The starting design was a 114-residue nanobody docked against the osmotically inducible protein OsmC from the Bacteroidota/Chlorobiota group. It met the target mainly through CDR2, with help from CDR1, CDR3 and the framework. All structures and outcomes here are computed, so binding is a model's prediction and was never measured.

The target sequence: MGNGEAFSPTDLFATSLGICGITTIAIKMKDMDINFDNTAVRVEKHMTTDLPRKVAKVIVEYTFAQRINELYRDTIRKIAESCPVALSISPEVEKVYIYNFPDQLPLRFDFEIISPLSASTFI

The starting nanobody: QVQLVESGGGLVQVGGSLRLSCVVSGSTFSDYIAGWYRQAPGKRREMVADILKDGIPIYAGSVKGRFTISRDNAKKTSYLQMNNVKPEDTGVYYCRLRKGKKYWGQGTQVTVSS

This is the structural model for those sequences.
Amino acid sequence: MGNGEAFSPTDLFATSLGICGITTIAIKMKDMDINFDNTAVRVEKHMTTDLPRKVAKVIVEYTFAQRINELYRDTIRKIAESCPVALSISPEVEKVYIYNFPDQLPLRFDFEIISPLSASTFI
Amino acid sequence: QVQLVESGGGLVQVGGSLRLSCVVSGSTFSDYIAGWYRQAPGKRREMVADILKDGIPIYAGSVKGRFTISRDNAKKTSYLQMNNVKPEDTGVYYCRLRKGKKYWGQGTQVTVSS
Repeated sequence: MGNGEAFSPTDLFATSLGICGITTIAIKMKDMDINFDNTAVRVEKHMTTDLPRKVAKVIVEYTFAQRINELYRDTIRKIAESCPVALSISPEVEKVYIYNFPDQLPLRFDFEIISPLSASTFI
Repeated sequence: QVQLVESGGGLVQVGGSLRLSCVVSGSTFSDYIAGWYRQAPGKRREMVADILKDGIPIYAGSVKGRFTISRDNAKKTSYLQMNNVKPEDTGVYYCRLRKGKKYWGQGTQVTVSS
């Protein structure tokens, strides 16, 4: 008997979009001296309200664990949004991407250290 | 032994165009990130553009929209197309290969005159 926390097939579908994006970024940029370890990936799945029942929208939110030079941010977004899963799913599925780039380095800025609120580390 | 040979530098008028080439020998060029960097007198060497193994480019903000980096893996060559050049584009342009270790060319002078 399960504990009721198993992912549904459409949860796995939505999760694969989020994981594909960060995995593709890490692979394509591995020689750039950028560390993508501990990137938090949060995925929201929204089903249709009308029949037929299917995935209508997936929201993918990335929160990077370290500051990333502004120079690379546009390329990071482009790679994630064109990952193999993103290119393979129906264009009727709305994909929404949110990127949280930390603006501060811990203990080196004149600003407060911003702790990630309720960060989820599935990767 | 990896060798990088830049060509195409020279004198160009403000608003003009110039194309730089970097021919690579002694390596499997397709395994590398290729790039172009420049150094103006009295300044540090700075990134102009990088191009990933699969052709995805990255540009410095000062050149975005004016310069285009490209690569031809079959010819083991990277290119920098410089359009609408400005006086601040003057400097020595170096091609670079990167795969952990970095390899640099000897540089080619670009001089923008009015």

Residues are numbered sequentially along each chain, without an antibody numbering scheme. One side of the site was a helix end and the loop after it. There the binder's L52 rested on the target's K28 and M32, and its I33 on D31 and M32. The binder's D54, K53 and R98 formed salt bridges with the target's K28, D31 and D33, respectively. On the other, helical side, the binder's M47 lay against L71, I56 against I79, and I58 against Y72 and T75, while its K64 paired with D74. This design was the first baseline.

The first variant, L52->G in CDR2, came out far behind in the prediction. Leucine had filled the space beside the target's K28 and M32, and with glycine the model found no reliable way to dock the binder. Removing the side chain probably left a gap and loosened the loop.

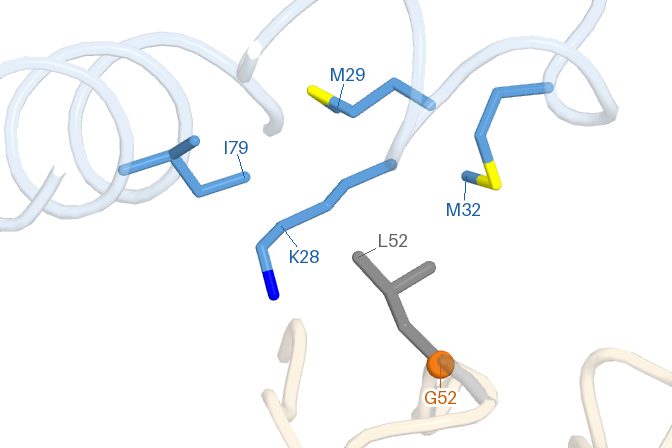
L52->G laid onto the earlier pose near the target's K28, M29, M32 and I79, with the old side chain gray, the new one orange and target residues blue. Here and below, any dashes link polar atoms that lie close in one sampled model; the text counts only contacts that most of the models share.

With K53->R, also in CDR2, computed binding went up. Lysine had paired with the target's D31 but sat close to the like-charged K30. Arginine kept the salt bridge and traded that unfavorable approach for a hydrogen bond to the K30 backbone. Its broad guanidinium group seems suited to serving both partners at once. This variant became the baseline.

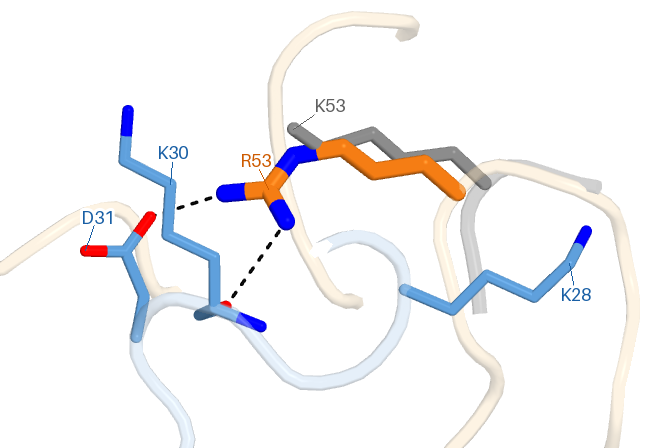
K53->R beside the target's K28, K30 and D31.

L52->F was far inferior by the score. Where leucine had fitted against the target's K28 and M32, phenylalanine left no convincing pose. Since glycine had also fared badly, the position appears to need a particular size and shape, which a rigid ring may exceed.

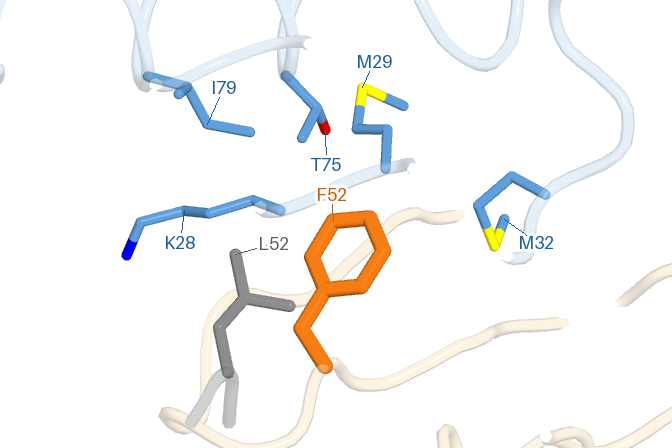
L52->F among the target's K28, M29, M32, T75 and I79.

Computed binding fell sharply with D54->S. This CDR2 aspartate had both leaned on the target's K28 and formed a salt bridge with it, and the serine variant could not be placed with confidence. Serine is shorter and uncharged, so the lost charge pair is the likely cause.

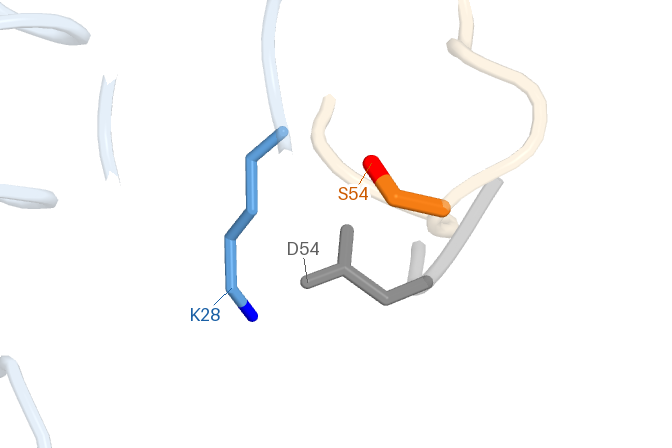
D54->S next to the target's K28.

P57->H in CDR2 came out behind the baseline. Proline and histidine each only grazed the target's T75, but the binder's L52 lost its contact with K28. The effect may have been indirect, with proline's rigid backbone helping to hold its neighbors in position.

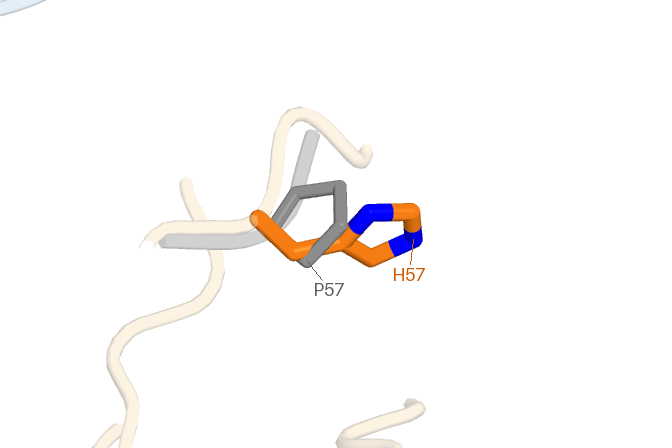
P57->H, with the old binder laid onto the new pose and no target residue close enough to draw.

The score rated I58->D far inferior. Isoleucine at this CDR2 position had nestled against the target's Y72 and T75, whereas aspartate gave no dependable complex. Burying a negative charge is costly without a positive partner, and neither residue offers one.

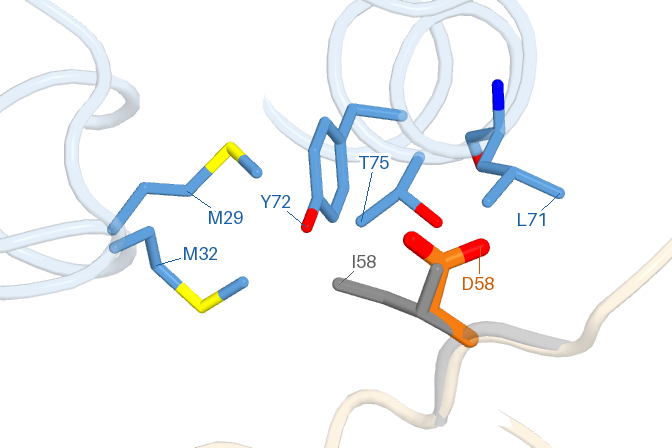
I58->D laid onto the earlier pose, with the target's M29, M32, L71, Y72 and T75.

In CDR1, I33->D sent computed binding steeply down. The binder's isoleucine had covered the target's D31 and M32, and aspartate gave up that packing while putting a negative charge beside D31. The binder's R53 also lost its hydrogen bond to the target's K30 backbone and sat near that lysine's charge. Repulsion and lost packing probably both contributed.

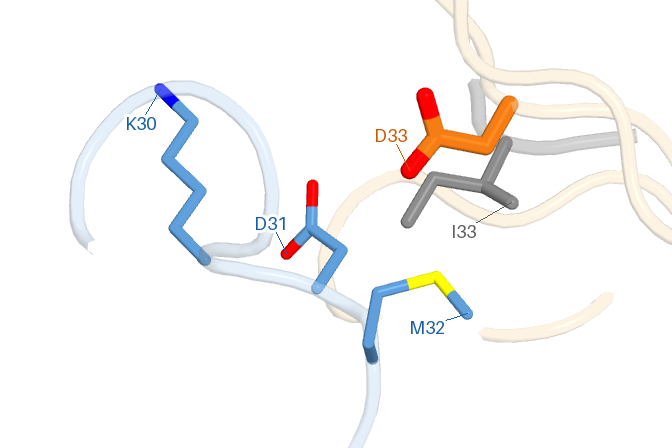
I33->D facing the target's K30, D31 and M32.

R98->Q in CDR3 left the prediction essentially unchanged. Arginine had hydrogen-bonded to the target's D31 backbone, packed against D31 and M32, and formed a salt bridge with D33. Glutamine kept only the hydrogen bond, while the binder's D50 gained contact with M32. The salt bridge thus looked dispensable, although the new contact may have offset some loss. The baseline kept its arginine.

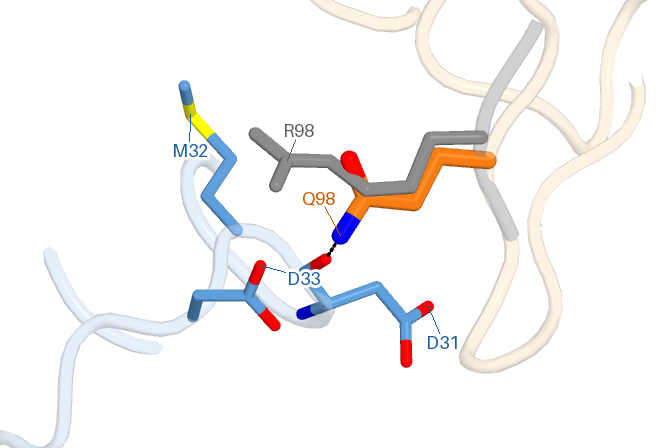
R98->Q near the target's D31, M32 and D33.

Y59->V, at the end of CDR2, also finished about level with the baseline and was not kept. Both side chains merely brushed the target's L71, which suggests that there was little at this spot to gain or lose.

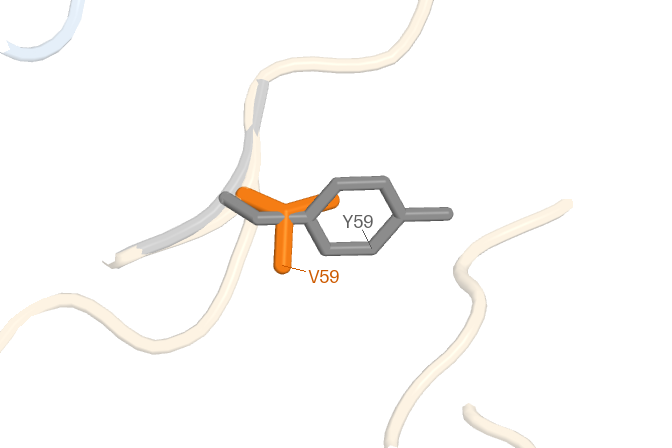
Y59->V, with the old binder laid onto the new pose and no target residue within drawing range.

I33->S landed far behind in the prediction. Serine hardly reached the target's D31 and M32, which isoleucine had pressed against, and the binder's R53 again exchanged its backbone hydrogen bond for a close approach to the charge of the target's K30. Serine is neutral, so repulsion alone cannot explain this position. Nonpolar bulk seems to matter, perhaps also in seating R53.

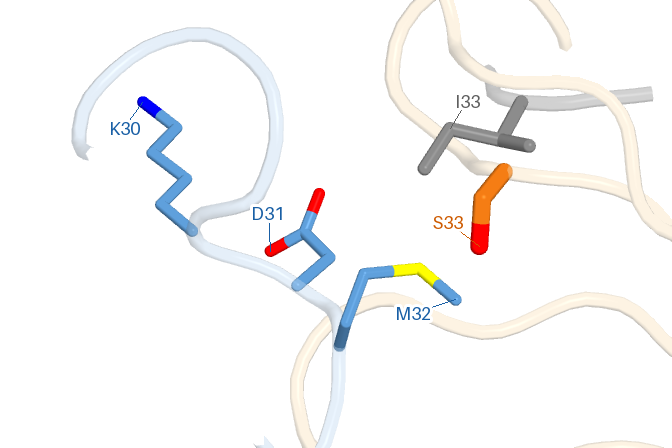
I33->S with the target's K30, D31 and M32.

A large drop in computed binding followed R53->S. Arginine had held the target's D31 and the K30 backbone, and with serine no trustworthy pose emerged. Lysine and arginine both offer length and positive charge, which serine lacks.

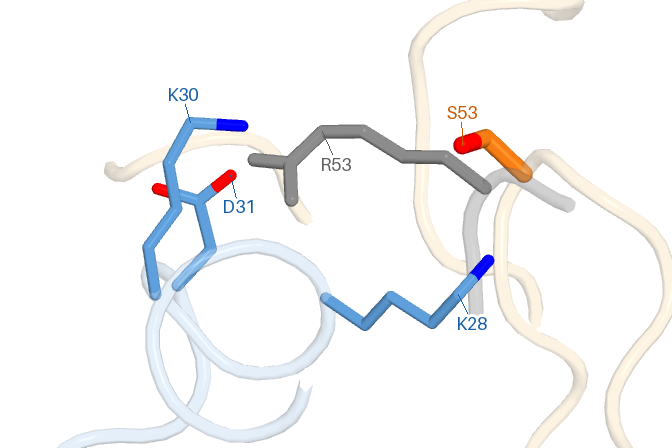
R53->S alongside the target's K28, K30 and D31.

I58->T was superior by the score. Isoleucine had simply packed against the target's Y72 and T75. Threonine stayed against Y72, reached L71 and hydrogen-bonded to T75. Nearby, the binder's M47 gained packing on the target's Y72, and its D50 gained a hydrogen bond to the same tyrosine. Threonine keeps isoleucine's branching and adds polarity without aspartate's charge, and its smaller size may have let these neighbors close in. The new baseline carried K53->R and I58->T.

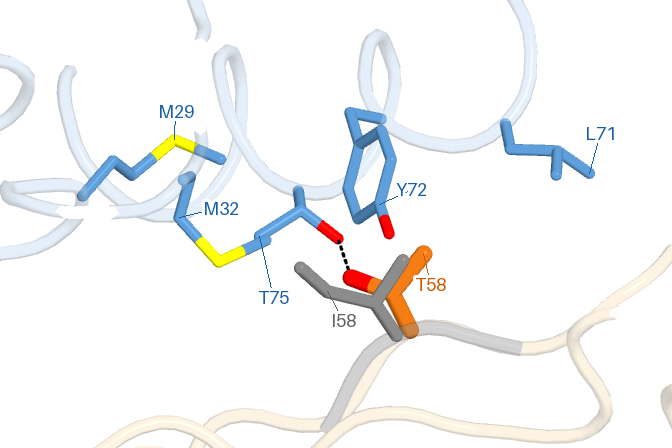
I58->T amid the target's M29, M32, L71, Y72 and T75.

Computed binding went down with D50->N in CDR2. Asparagine preserved the hydrogen bond to the target's Y72, but the binder's M47 lost contact with that ring. A neutral amide generally accepts hydrogen bonds more weakly than a carboxylate, which may have loosened the cluster around the tyrosine.

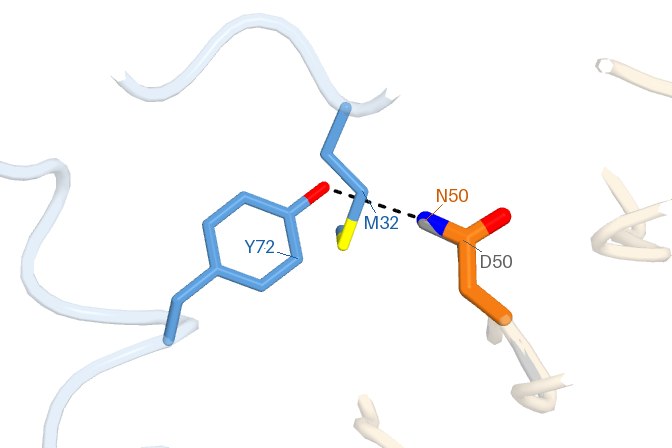
D50->N by the target's M32 and Y72.

I33->Y proved inferior by the score. Tyrosine extended isoleucine's contacts with the target's D31 and M32 to M29 and K30, and hydrogen-bonded to the backbone of K28 and K30. However, the binder's R53 lost its own bond to the K30 backbone, and its M47 came off the target's Y72. The large ring apparently made its contacts at the expense of established ones. All three replacements for I33 had disrupted that R53 bond.

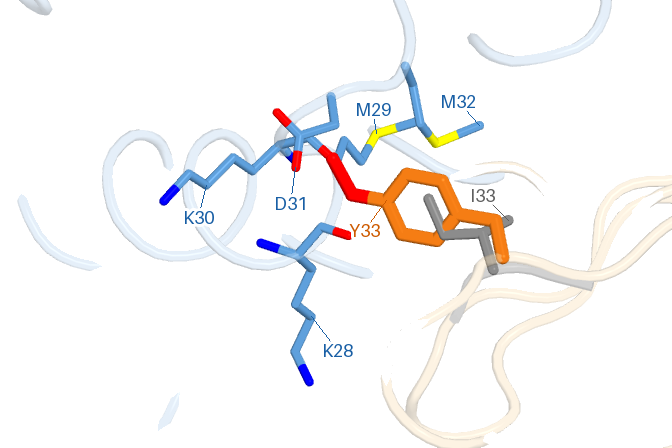
I33->Y against the target's K28, M29, K30, D31 and M32.

R53->S, now made on the baseline containing T58, came out far behind. Arginine's links to the target's D31 and K30 backbone vanished, and serine made no lasting contact. The added contacts around the target's Y72 evidently could not compensate.

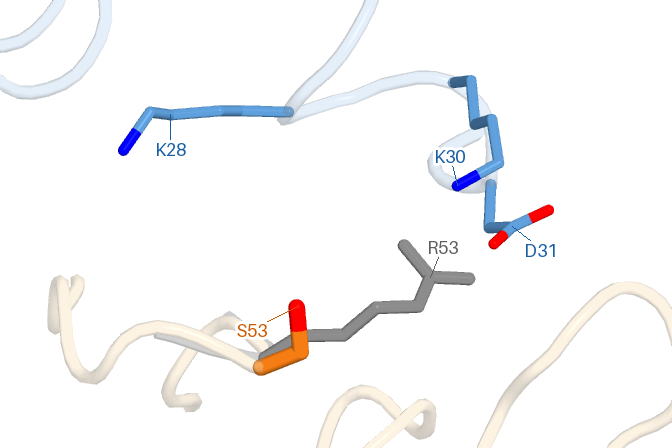
R53->S near the target's K28, K30 and D31.

R98->L came out ahead in the prediction. Leucine gave up arginine's salt bridge to the target's D33 and its hydrogen bond to the D31 backbone, and packed against D31 and M32. The backbone of the binder's G100 now hydrogen-bonded to D31, and its D50 packed on the target's Y72, although its L52 lost contact with M32. Together with the glutamine result, this suggests that the charge was unnecessary and that a compact nonpolar side chain suits the methionine better. R98->L joined the baseline.

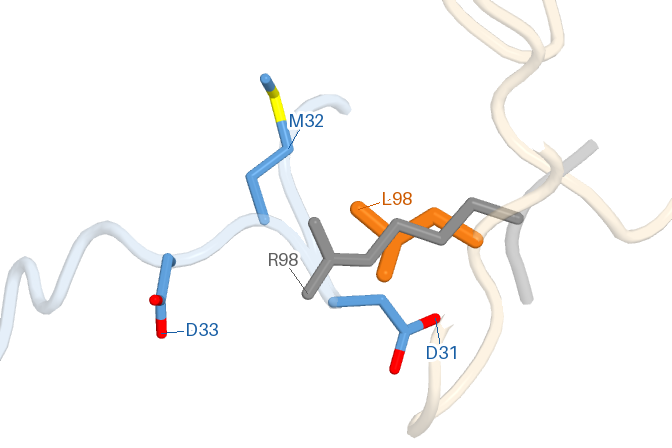
R98->L beside the target's D31, M32 and D33.

On the baseline containing L98, R53->S was far inferior by the score. Serine again held nothing consistently, where arginine had engaged the target's D31 and K30 backbone. The binder's I56 gained contact with the target's K28 and its K64 paired with D74, but these did not make up the loss.

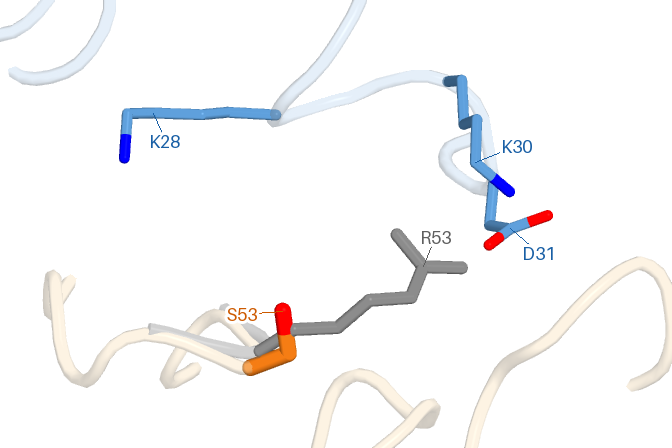
R53->S with the target's K28, K30 and D31.

The best design overall combined K53->R, I58->T and R98->L. It was far ahead of the start in predicted binding, and its interface was modelled with confidence.

Its sequence: QVQLVESGGGLVQVGGSLRLSCVVSGSTFSDYIAGWYRQAPGKRREMVADILRDGIPTYAGSVKGRFTISRDNAKKTSYLQMNNVKPEDTGVYYCRLLKGKKYWGQGTQVTVSS

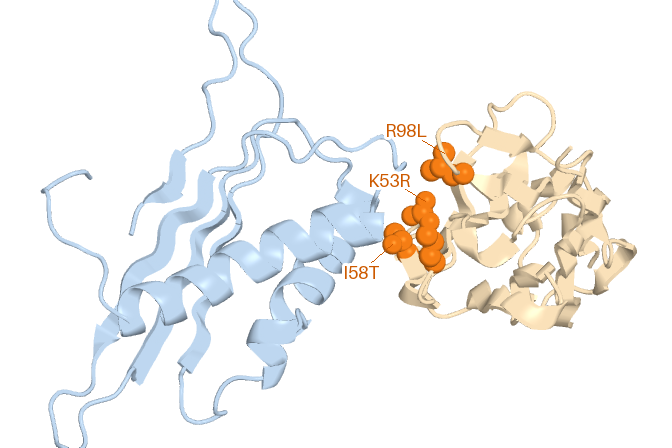
The whole final complex, with the target pale blue, the binder pale orange and the side chains that differ from the start as orange spheres.

Along the target's stretch from K28 to M32, the predictions favor two charged anchors on the binder: aspartate at 54 for K28, and arginine at 53 for D31 and the K30 backbone. They also favor medium-sized aliphatic side chains, with L52 against K28, I33 against M32, and L98 against D31 and M32. On the other side, they favor a small, neutral hydrogen-bonding residue at binder position 58, where threonine meets the target's T75, with the binder's D50 and M47 gathered around Y72 and its P57 left in place.

The predictions argue against shortening either charged anchor to serine, putting aspartate at binder positions 33 or 58, and making 33 or 52 either very small or aromatic. The binder's Y59 tolerated valine, and a salt bridge to the target's D33 appeared optional. In the model, a new contact counted for little when it displaced the ones that held the binder in place.